# Designing a nanobody against an HPr domain-containing protein

The target is an HPr domain-containing protein from Solirubrobacterales.

Target sequence: MSNDVPMMCSLSAGDLRVRLAEMADLGRTALQTTRIEPLQAQLRFAAGAGVRDRVDAIVVAEAQCCSFLEMRATAEPDTVVLTIDARAGAEVVLAGLVDAFRGEPPTS

Starting nanobody (numbered sequentially, like the target): QVQLVESGGGLVQPGGSLRLSCAASGFTSRIKTMAWFRQAPGKEREGVSWLLPGLAVATYVDSVKDRFTISRHNANNTVYLQMNMLKPEDTAIYYCAALNRRSVFEDPEKYDYWGQGTQVTVSS

Co-folded model of the target and the binder:
């Protein structure tokens, strides 16, 4: 029985750059609020043309690689809510994923 | 700050395998990208593999794809590079690097932290 790290998705550098840019752009243009706990995050995006579809696409793409995260998108009036649940031990991965949507560089 | 220490280098015959380790210590919470670079004699330092831990995603240069695997053990802040089917052209000093941004930068000057390197020699 192995104590290996979680499986990782391998992407070409081009695909990875596209994924990073899409998350940052969606966050820059539509993200309104974030609520982050150690093992759960909720991101609320302003509803608009294509926003739900873009969030859904990210959910599908991330589900292929991250068995220790569960992501789901739900609709509210004028808002798309992305909920991310993490297993114990994946706190850093959750925080990093949320940070990728915020589009801000970390400050010390 | 952040300190990176590589280990696992050595001499191996063509077709052999080595596993490099990069142990990170200090204020590692700011690290968004971990990478392996290598520098062969007389050549520029070049990227080999990148890991974005916050996305559980890795990427590789074409010349090592399917032979090298980058991984991370979350519990001990260690990044690994499993190198299989080694060739003489893989001979180089291998460096671990870290970056406070999420990116696949090939330019070594973009990286915030570096280890001292570990020598890998592939020779008959």

Every structure and binding outcome here comes from computational prediction, not from measurement.

## Round 1: Ala58Leu and Arg102Tyr

Problem: Binder Ala58, in CDR2, hydrogen-bonds backbone to backbone with target Cys9 and Leu11. Arg102, in CDR3, salt-bridges target Asp99 and bonds to Gly96's backbone. Would you expect Ala58Leu with Arg102Tyr to destabilise the complex?

Solution: No, it is predicted to be stabilised, and this becomes the parent. Leu58 keeps the backbone bonds and adds packing on target Met8 and Ser10, while Tyr102 trades arginine's polar contacts for packing on Ala100. Extra buried surface may help, though neither swap can claim sole credit.

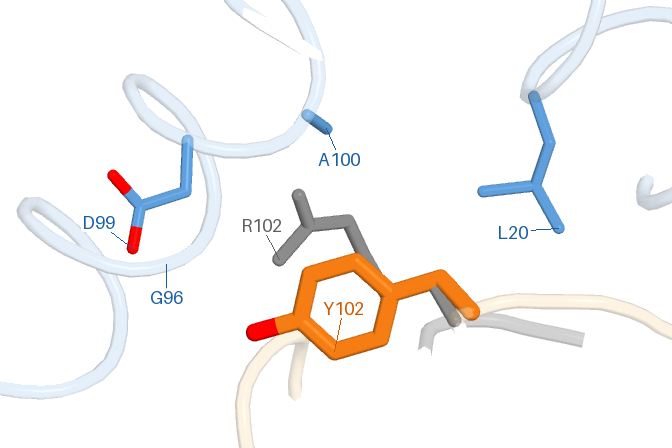
Arg102Tyr near target Gly96, Asp99 and Ala100, with the old side chain gray, the new one orange and target residues blue. Only one of the repeated predictions is pictured each time, with dashes for its possible hydrogen bonds; only those that persist from model to model count as bonds in the text.

## Round 2: Leu55Trp

Problem: Binder Leu55, in CDR2, rests against the target's helical Gly96, Leu97 and Ala100. Does Leu55Trp compromise binding?

Solution: Yes, predicted binding suffers badly. No reliable pose emerges, perhaps because the bulky indole cannot fit where leucine does.

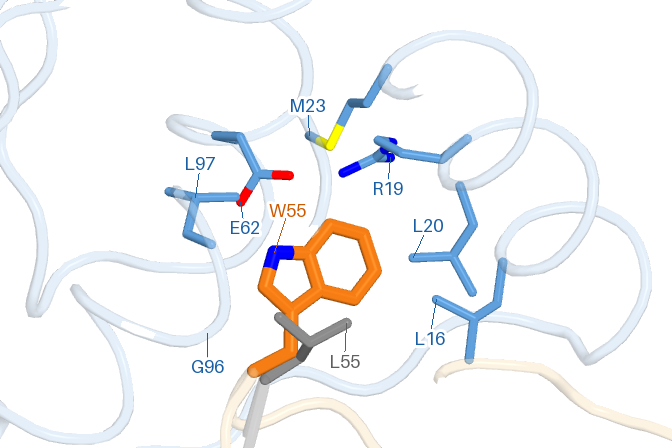
Leu55Trp with target Leu20, Gly96 and Leu97.

## Round 3: Leu58Val

Problem: Binder Leu58 covers target Met8 and Ser10 while its backbone pairs with Cys9 and Leu11. Could Leu58Val weaken the interaction?

Solution: Unlikely; it is predicted to stay similar, and the parent keeps leucine. Valine makes the same contacts, so a smaller hydrophobic group seems sufficient beside this target strand.

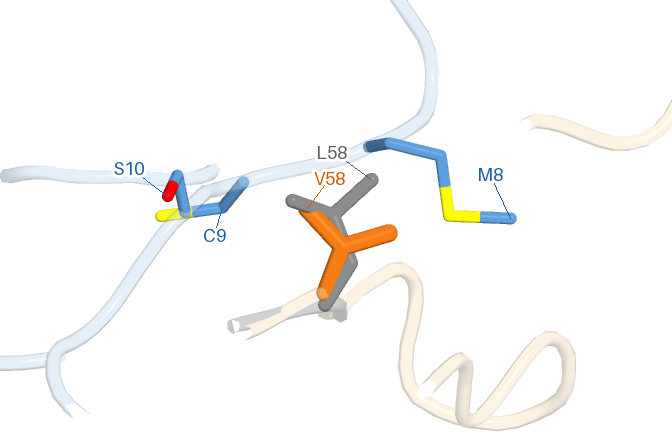
Leu58Val beside target Met8, Cys9 and Ser10.

## Round 4: Leu55Phe

Problem: Binder Leu55 packs against target Gly96, Leu97 and Ala100. Is Leu55Phe a gain, a loss or neutral for binding?

Solution: A large predicted loss, with no trustworthy pose. Like tryptophan, phenylalanine is hydrophobic but flat and rigid, which suggests that shape matters as much as greasiness here.

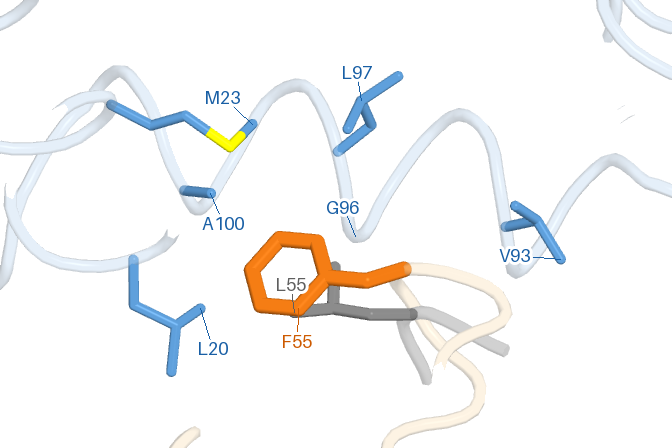
Leu55Phe among target Gly96, Leu97 and Ala100.

## Round 5: Gly54Ser, Ala56Leu and Val104Arg

Problem: Binder Gly54 grazes target Val92, Val93 and Gly96. Ala56 bonds to Cys9's backbone and nestles against Phe68 and Val93. Binder Val104 contacts target Leu16 and Arg17. Do Gly54Ser, Ala56Leu and Val104Arg give the target a stronger partner?

Solution: No, a far weaker one is predicted, and its placement is uncertain. Leucine may overfill alanine's niche, or the new arginine may repel target Arg17, but the causes cannot be separated.

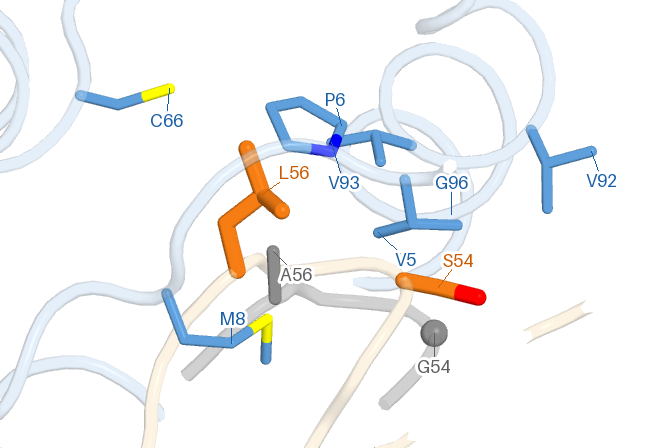
Ala56Leu and Gly54Ser near target Met8, Val92, Val93 and Gly96.

## Round 6: Leu58His

Problem: Binder Leu58 lies along the target segment from Met8 to Leu11. Is Leu58His predicted to improve on the parent?

Solution: No, it is a step backward in the model. Histidine still touches target Met8 and Ser10 and bonds to Cys9, but the backbone bond to Leu11 disappears. The polar ring may disturb the strand pairing.

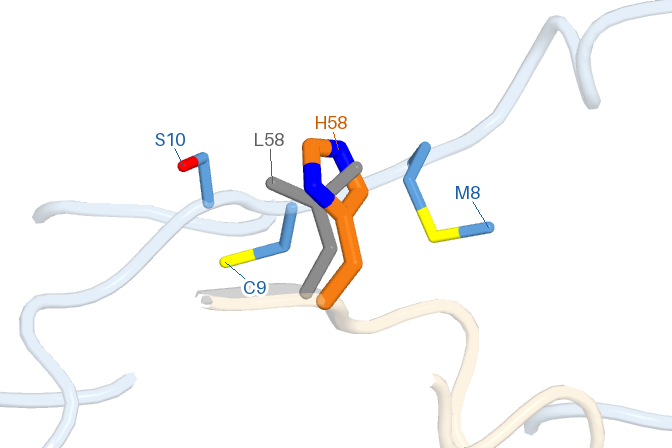
Leu58His alongside target Met8, Cys9 and Ser10.

## Round 7: Ala56Ser and Tyr102Leu

Problem: Binder Ala56 pairs with target Cys9 and tucks against Phe68 and Val93, while Tyr102 leans on target Ala100. Would you expect Ala56Ser with Tyr102Leu to destabilise the complex?

Solution: Yes, it is predicted to be severely destabilised, with no dependable pose. Burying a hydroxyl among nonpolar residues could be costly, and losing the aromatic ring may contribute.

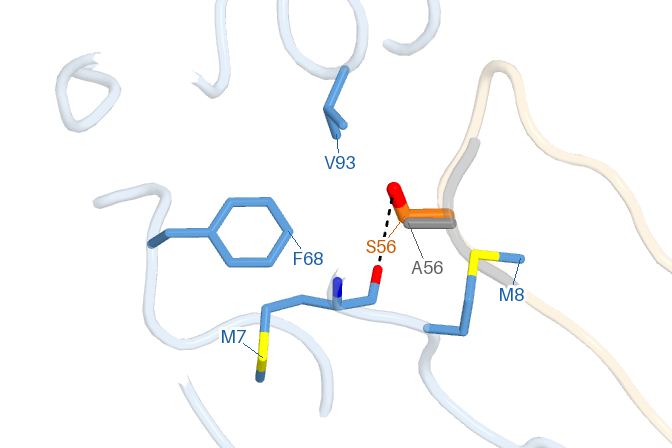
Ala56Ser near target Met8, Phe68 and Val93.

## Round 8: Val57Met

Problem: Binder Val57, in CDR2, touches target Leu16. Does Val57Met compromise binding?

Solution: It doesn't; predicted binding strengthens, making this the new parent. Methionine also touches Leu16, so the contacts alone do not explain the gain. Its longer, flexible chain may fill the space better.

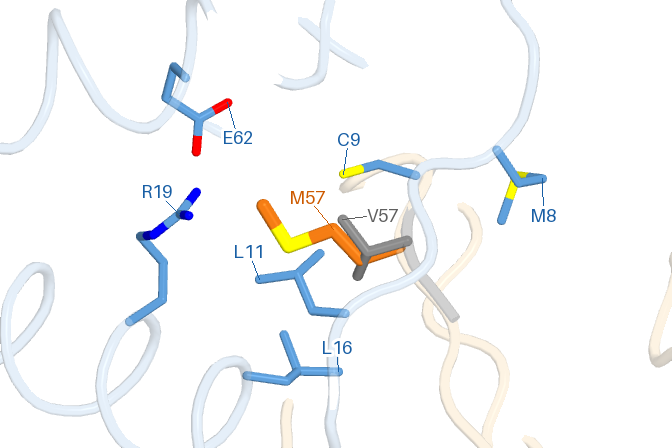
Val57Met with target Leu11, Leu16 and Arg19.

## Round 9: Leu51His

Problem: Binder Leu51, in CDR2, sits against target Met8. Could Leu51His weaken the interaction?

Solution: Yes, the prediction is weaker. The contact survives, but a polar imidazole is probably a poorer match for methionine's oily side chain.

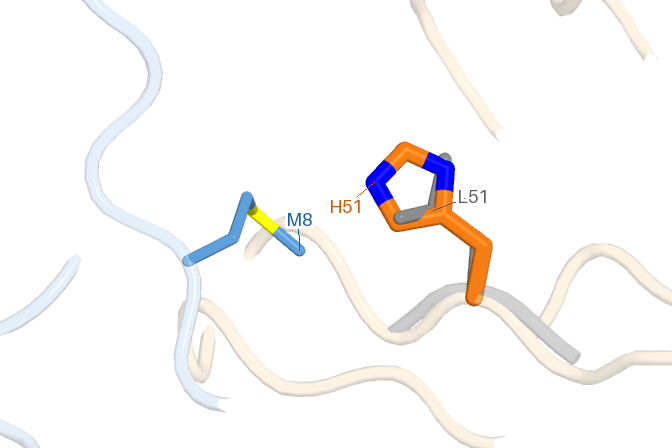
Leu51His next to target Met8.

## Round 10: Leu58Ile and Glu106Leu

Problem: Binder Leu58 lines the target strand, and Glu106, in CDR3, forms a salt bridge with target Arg17. Is Leu58Ile with Glu106Leu a gain, a loss or neutral?

Solution: A predicted loss. Ile58 preserves leucine's contacts, but Leu106 only brushes Arg17, and binder Val104 loses its backbone bond to that arginine. The missing charge pair is the likelier cause, although it is not tested alone.

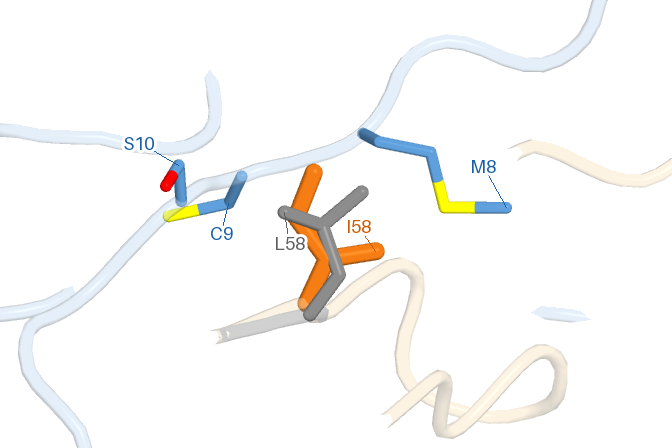
Leu58Ile against target Met8, Cys9 and Ser10.

## Round 11: Thr59His

Problem: Binder Thr59, in CDR2, hydrogen-bonds to the backbone of target Leu11 and Ala13 and packs against Ala13 and Leu16. Does Thr59His give the target a stronger partner?

Solution: No, a much weaker one is expected. Histidine keeps the Leu11 bond and touches Ser12 and Ala13, but gives up the Ala13 bond and the Leu16 packing. Threonine's compact combination of hydroxyl and methyl seems well suited to this junction of strand and helix.

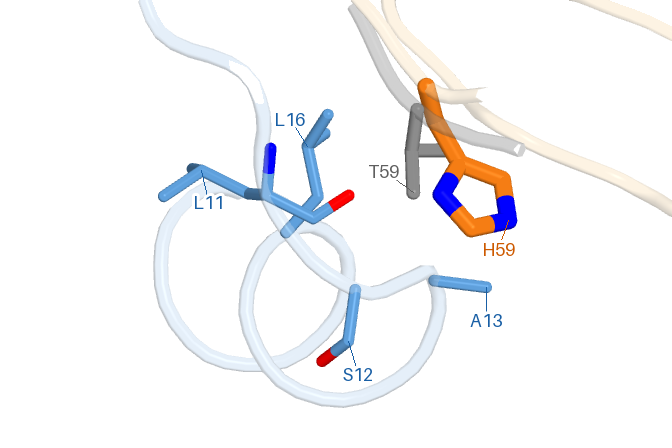
Thr59His with target Leu11, Ser12, Ala13 and Leu16.

## Round 12: Leu58Gly, Arg101Lys and Val104Glu

Problem: Binder Leu58 covers target Met8 and Ser10, Arg101 salt-bridges target Glu104, and binder Val104 meets target Leu16 and Arg17. Are Leu58Gly, Arg101Lys and Val104Glu together predicted to improve on the parent?

Solution: No, they are a big step backward in the model. Gly58 retains only the backbone bonds, and neither new CDR3 residue holds a lasting contact. New contacts elsewhere apparently cannot offset these combined losses.

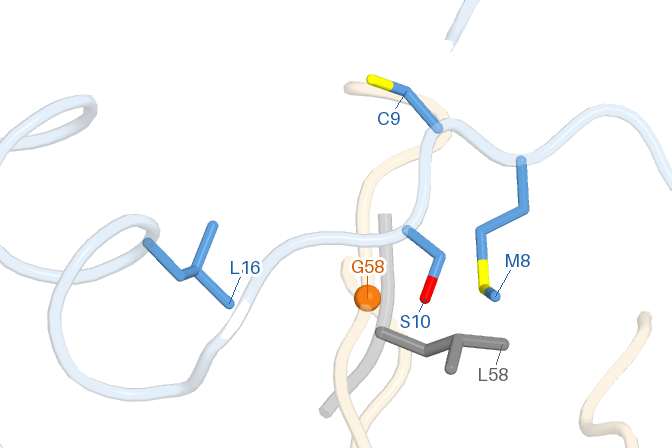
Leu58Gly near target Met8, Cys9 and Ser10.

## Round 13: Tyr102Arg

Problem: Binder Tyr102 now packs against target Leu20 and Ala100. Would you expect Tyr102Arg to destabilise the complex?

Solution: No, predicted stability stays about the same, and tyrosine remains. Arginine lies against target Asp99 and Ala100 and salt-bridges Glu104, plausibly compensating for the lost Leu20 contact. This hints that Leu58 drove the gain in round 1, though the parent has since changed.

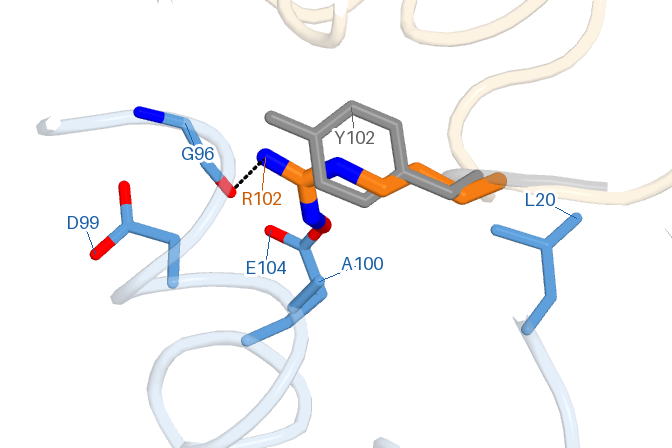
Tyr102Arg with target Leu20, Asp99, Ala100 and Glu104.

## Round 14: Val104Leu

Problem: Binder Val104 rests on target Leu16 and Arg17, and its backbone bonds to Arg17. Does Val104Leu compromise binding?

Solution: No, predicted binding is intact but no better, so valine stays. Leucine keeps those contacts and also reaches target Ala13, suggesting that either aliphatic side chain serves.

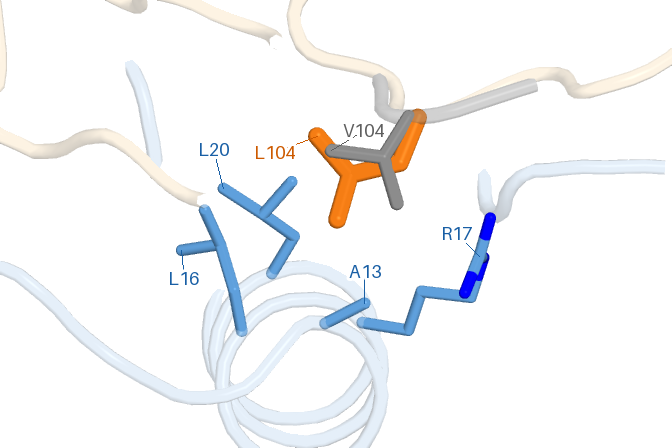
Val104Leu by target Ala13, Leu16 and Arg17.

## Round 15: Tyr102Leu

Problem: Binder Tyr102 spans target Leu20 and Ala100. Could Tyr102Leu alone weaken the interaction?

Solution: Yes, it is predicted to. Leucine touches only Ala100, apparently lacking both tyrosine's reach and arginine's compensating charge. The drop is milder than in round 7, which suggests that Ala56Ser added to the damage there.

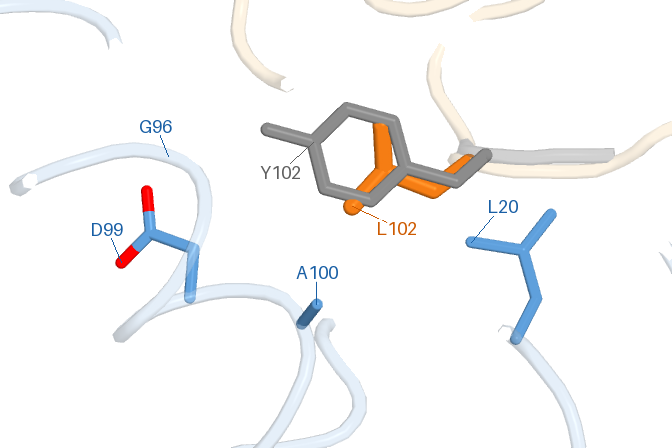
Tyr102Leu near target Leu20 and Ala100.

## Round 16: Ser103Ala

Problem: Binder Ser103, in CDR3, only skims target Leu20. Is Ser103Ala a gain, a loss or neutral?

Solution: A predicted gain, and it is carried forward. Alanine's contact is just as light, and binder Arg101 stops packing against target Glu104, so the contacts offer no clear explanation. Removing a hydroxyl beside a leucine may help.

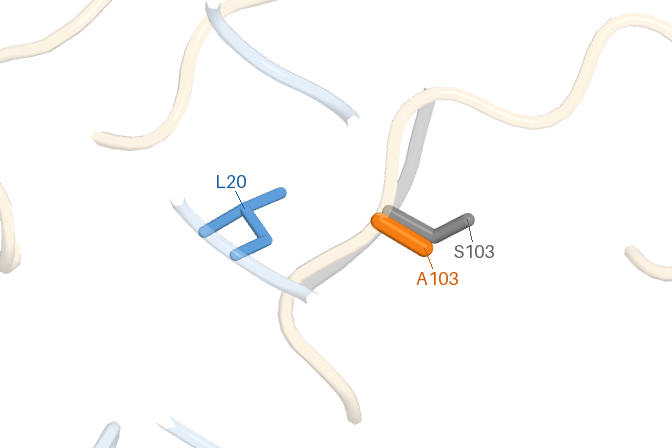
Ser103Ala beside target Leu20.

## Round 17: Leu52Ala and Leu55Val

Problem: In the binder's CDR2, Leu52 meets target Leu20, and Leu55 meets Gly96, Leu97 and Ala100. Do Leu52Ala and Leu55Val give the target a stronger partner?

Solution: No, the predicted partner is far weaker. Ala52 has no persistent contact, and Val55 falls short of Ala100. Shrinking both leucines probably leaves the hydrophobic centre of the interface underfilled.

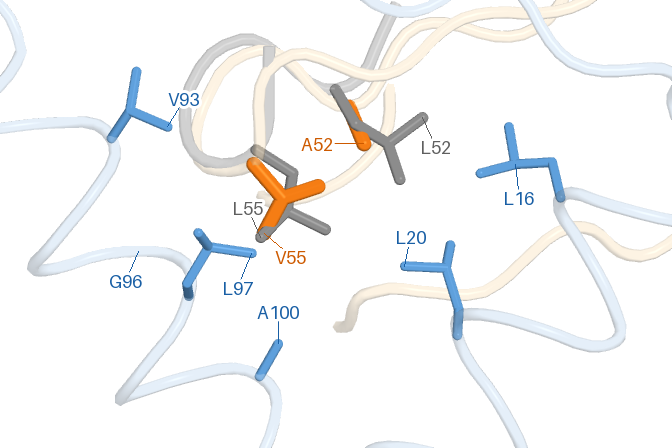
Leu55Val and Leu52Ala with target Leu20, Gly96, Leu97 and Ala100.

## Round 18: Asn100Arg

Problem: Binder Asn100, in CDR3, has no consistent contact with the target. Is Asn100Arg predicted to improve on the parent?

Solution: No, the two are modelled as roughly equal, and the parent stands. Arginine finds no stable partner either, which probably explains the lack of effect.

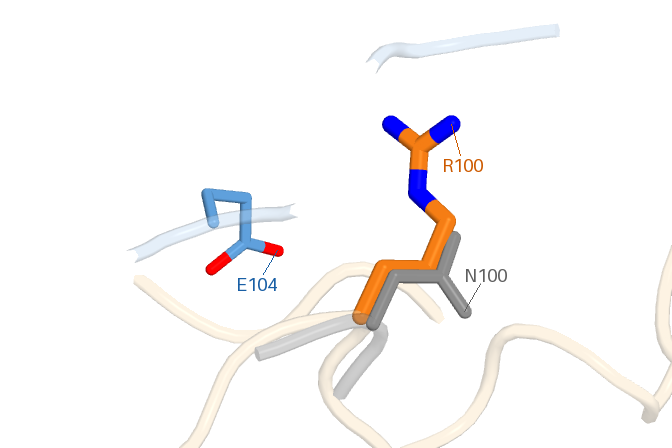
Asn100Arg with target Glu104.

## Round 19: Gly54Leu, Asn100Arg and Phe105Ser

Problem: Binder Gly54 lightly touches target Val92, Val93, Gly96 and Leu97, while binder Asn100 and Phe105 make no steady contact. Would you expect Gly54Leu, Asn100Arg and Phe105Ser to destabilise the complex?

Solution: No, it is predicted to be stabilised, and all three are kept. Leu54 grazes the same residues, Arg100 brushes target Glu104, and Ser105 remains unengaged. Binder Tyr102 gains a hydrogen bond to target Asp99, so the loops may have settled differently. Asn100Arg alone was neutral, pointing to the other swaps or the combination.

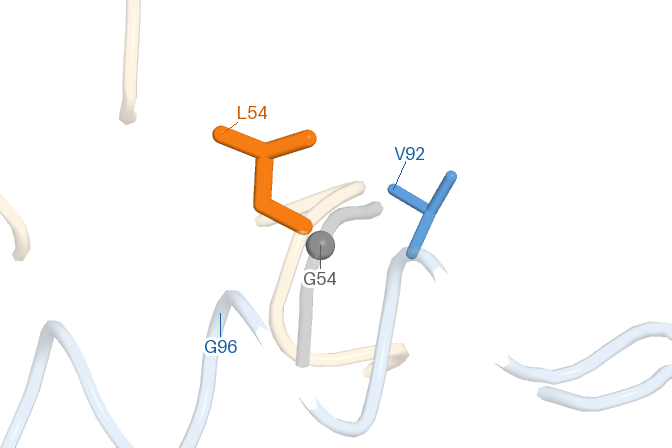
Gly54Leu near target Val92 and Gly96.

## The final design

The best design comes from round 19 and carries Gly54Leu, Val57Met, Ala58Leu, Asn100Arg, Arg102Tyr, Ser103Ala and Phe105Ser. Its predicted binding is far better than the starting nanobody's, and its interface is confidently modelled.

Final sequence: QVQLVESGGGLVQPGGSLRLSCAASGFTSRIKTMAWFRQAPGKEREGVSWLLPLLAMLTYVDSVKDRFTISRHNANNTVYLQMNMLKPEDTAIYYCAALRRYAVSEDPEKYDYWGQGTQVTVSS

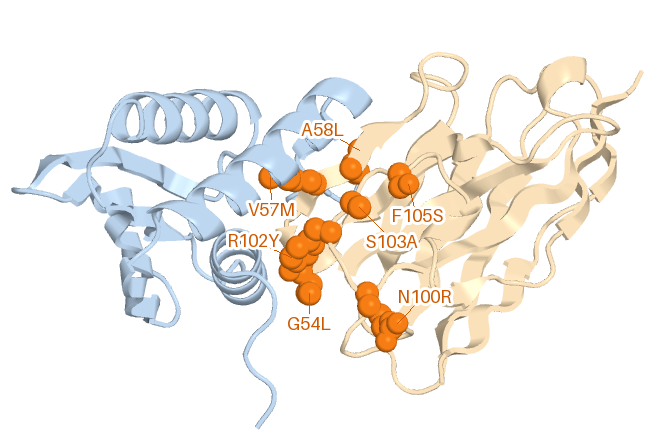
The final complex, with the target pale blue, the binder pale orange and side chains that differ from the start as orange spheres.

## What this target wants

The predictions favor a CDR2 that pairs with the target's strand at Cys9 and Leu11, through the backbone of binder residues 56 and 58. Leucine or valine suits position 58, and threonine at 59 holds the junction with the helix.

Around that pairing, they favor closely fitted nonpolar side chains: binder Leu51 on target Met8, Leu52 on Leu20, Met57 on Leu16, Leu55 against Gly96, Leu97 and Ala100, and little Ala56 by Phe68 and Val93.

In CDR3, they favor tyrosine or arginine at 102, alanine at 103, and valine or leucine at 104. Salt bridges from binder Glu106 to target Arg17 and from binder Lys32 to target Asp99 persist in the final model and look worth preserving.

The predictions argue against aromatic rings at binder position 55, histidine at 51, 58 or 59, and leucine at 102. Replacing Ala56, shrinking Leu52 and Leu55, stripping the side chain from 58, charging 104 or removing the charge at 106 also looks risky, though that evidence comes only from combined swaps.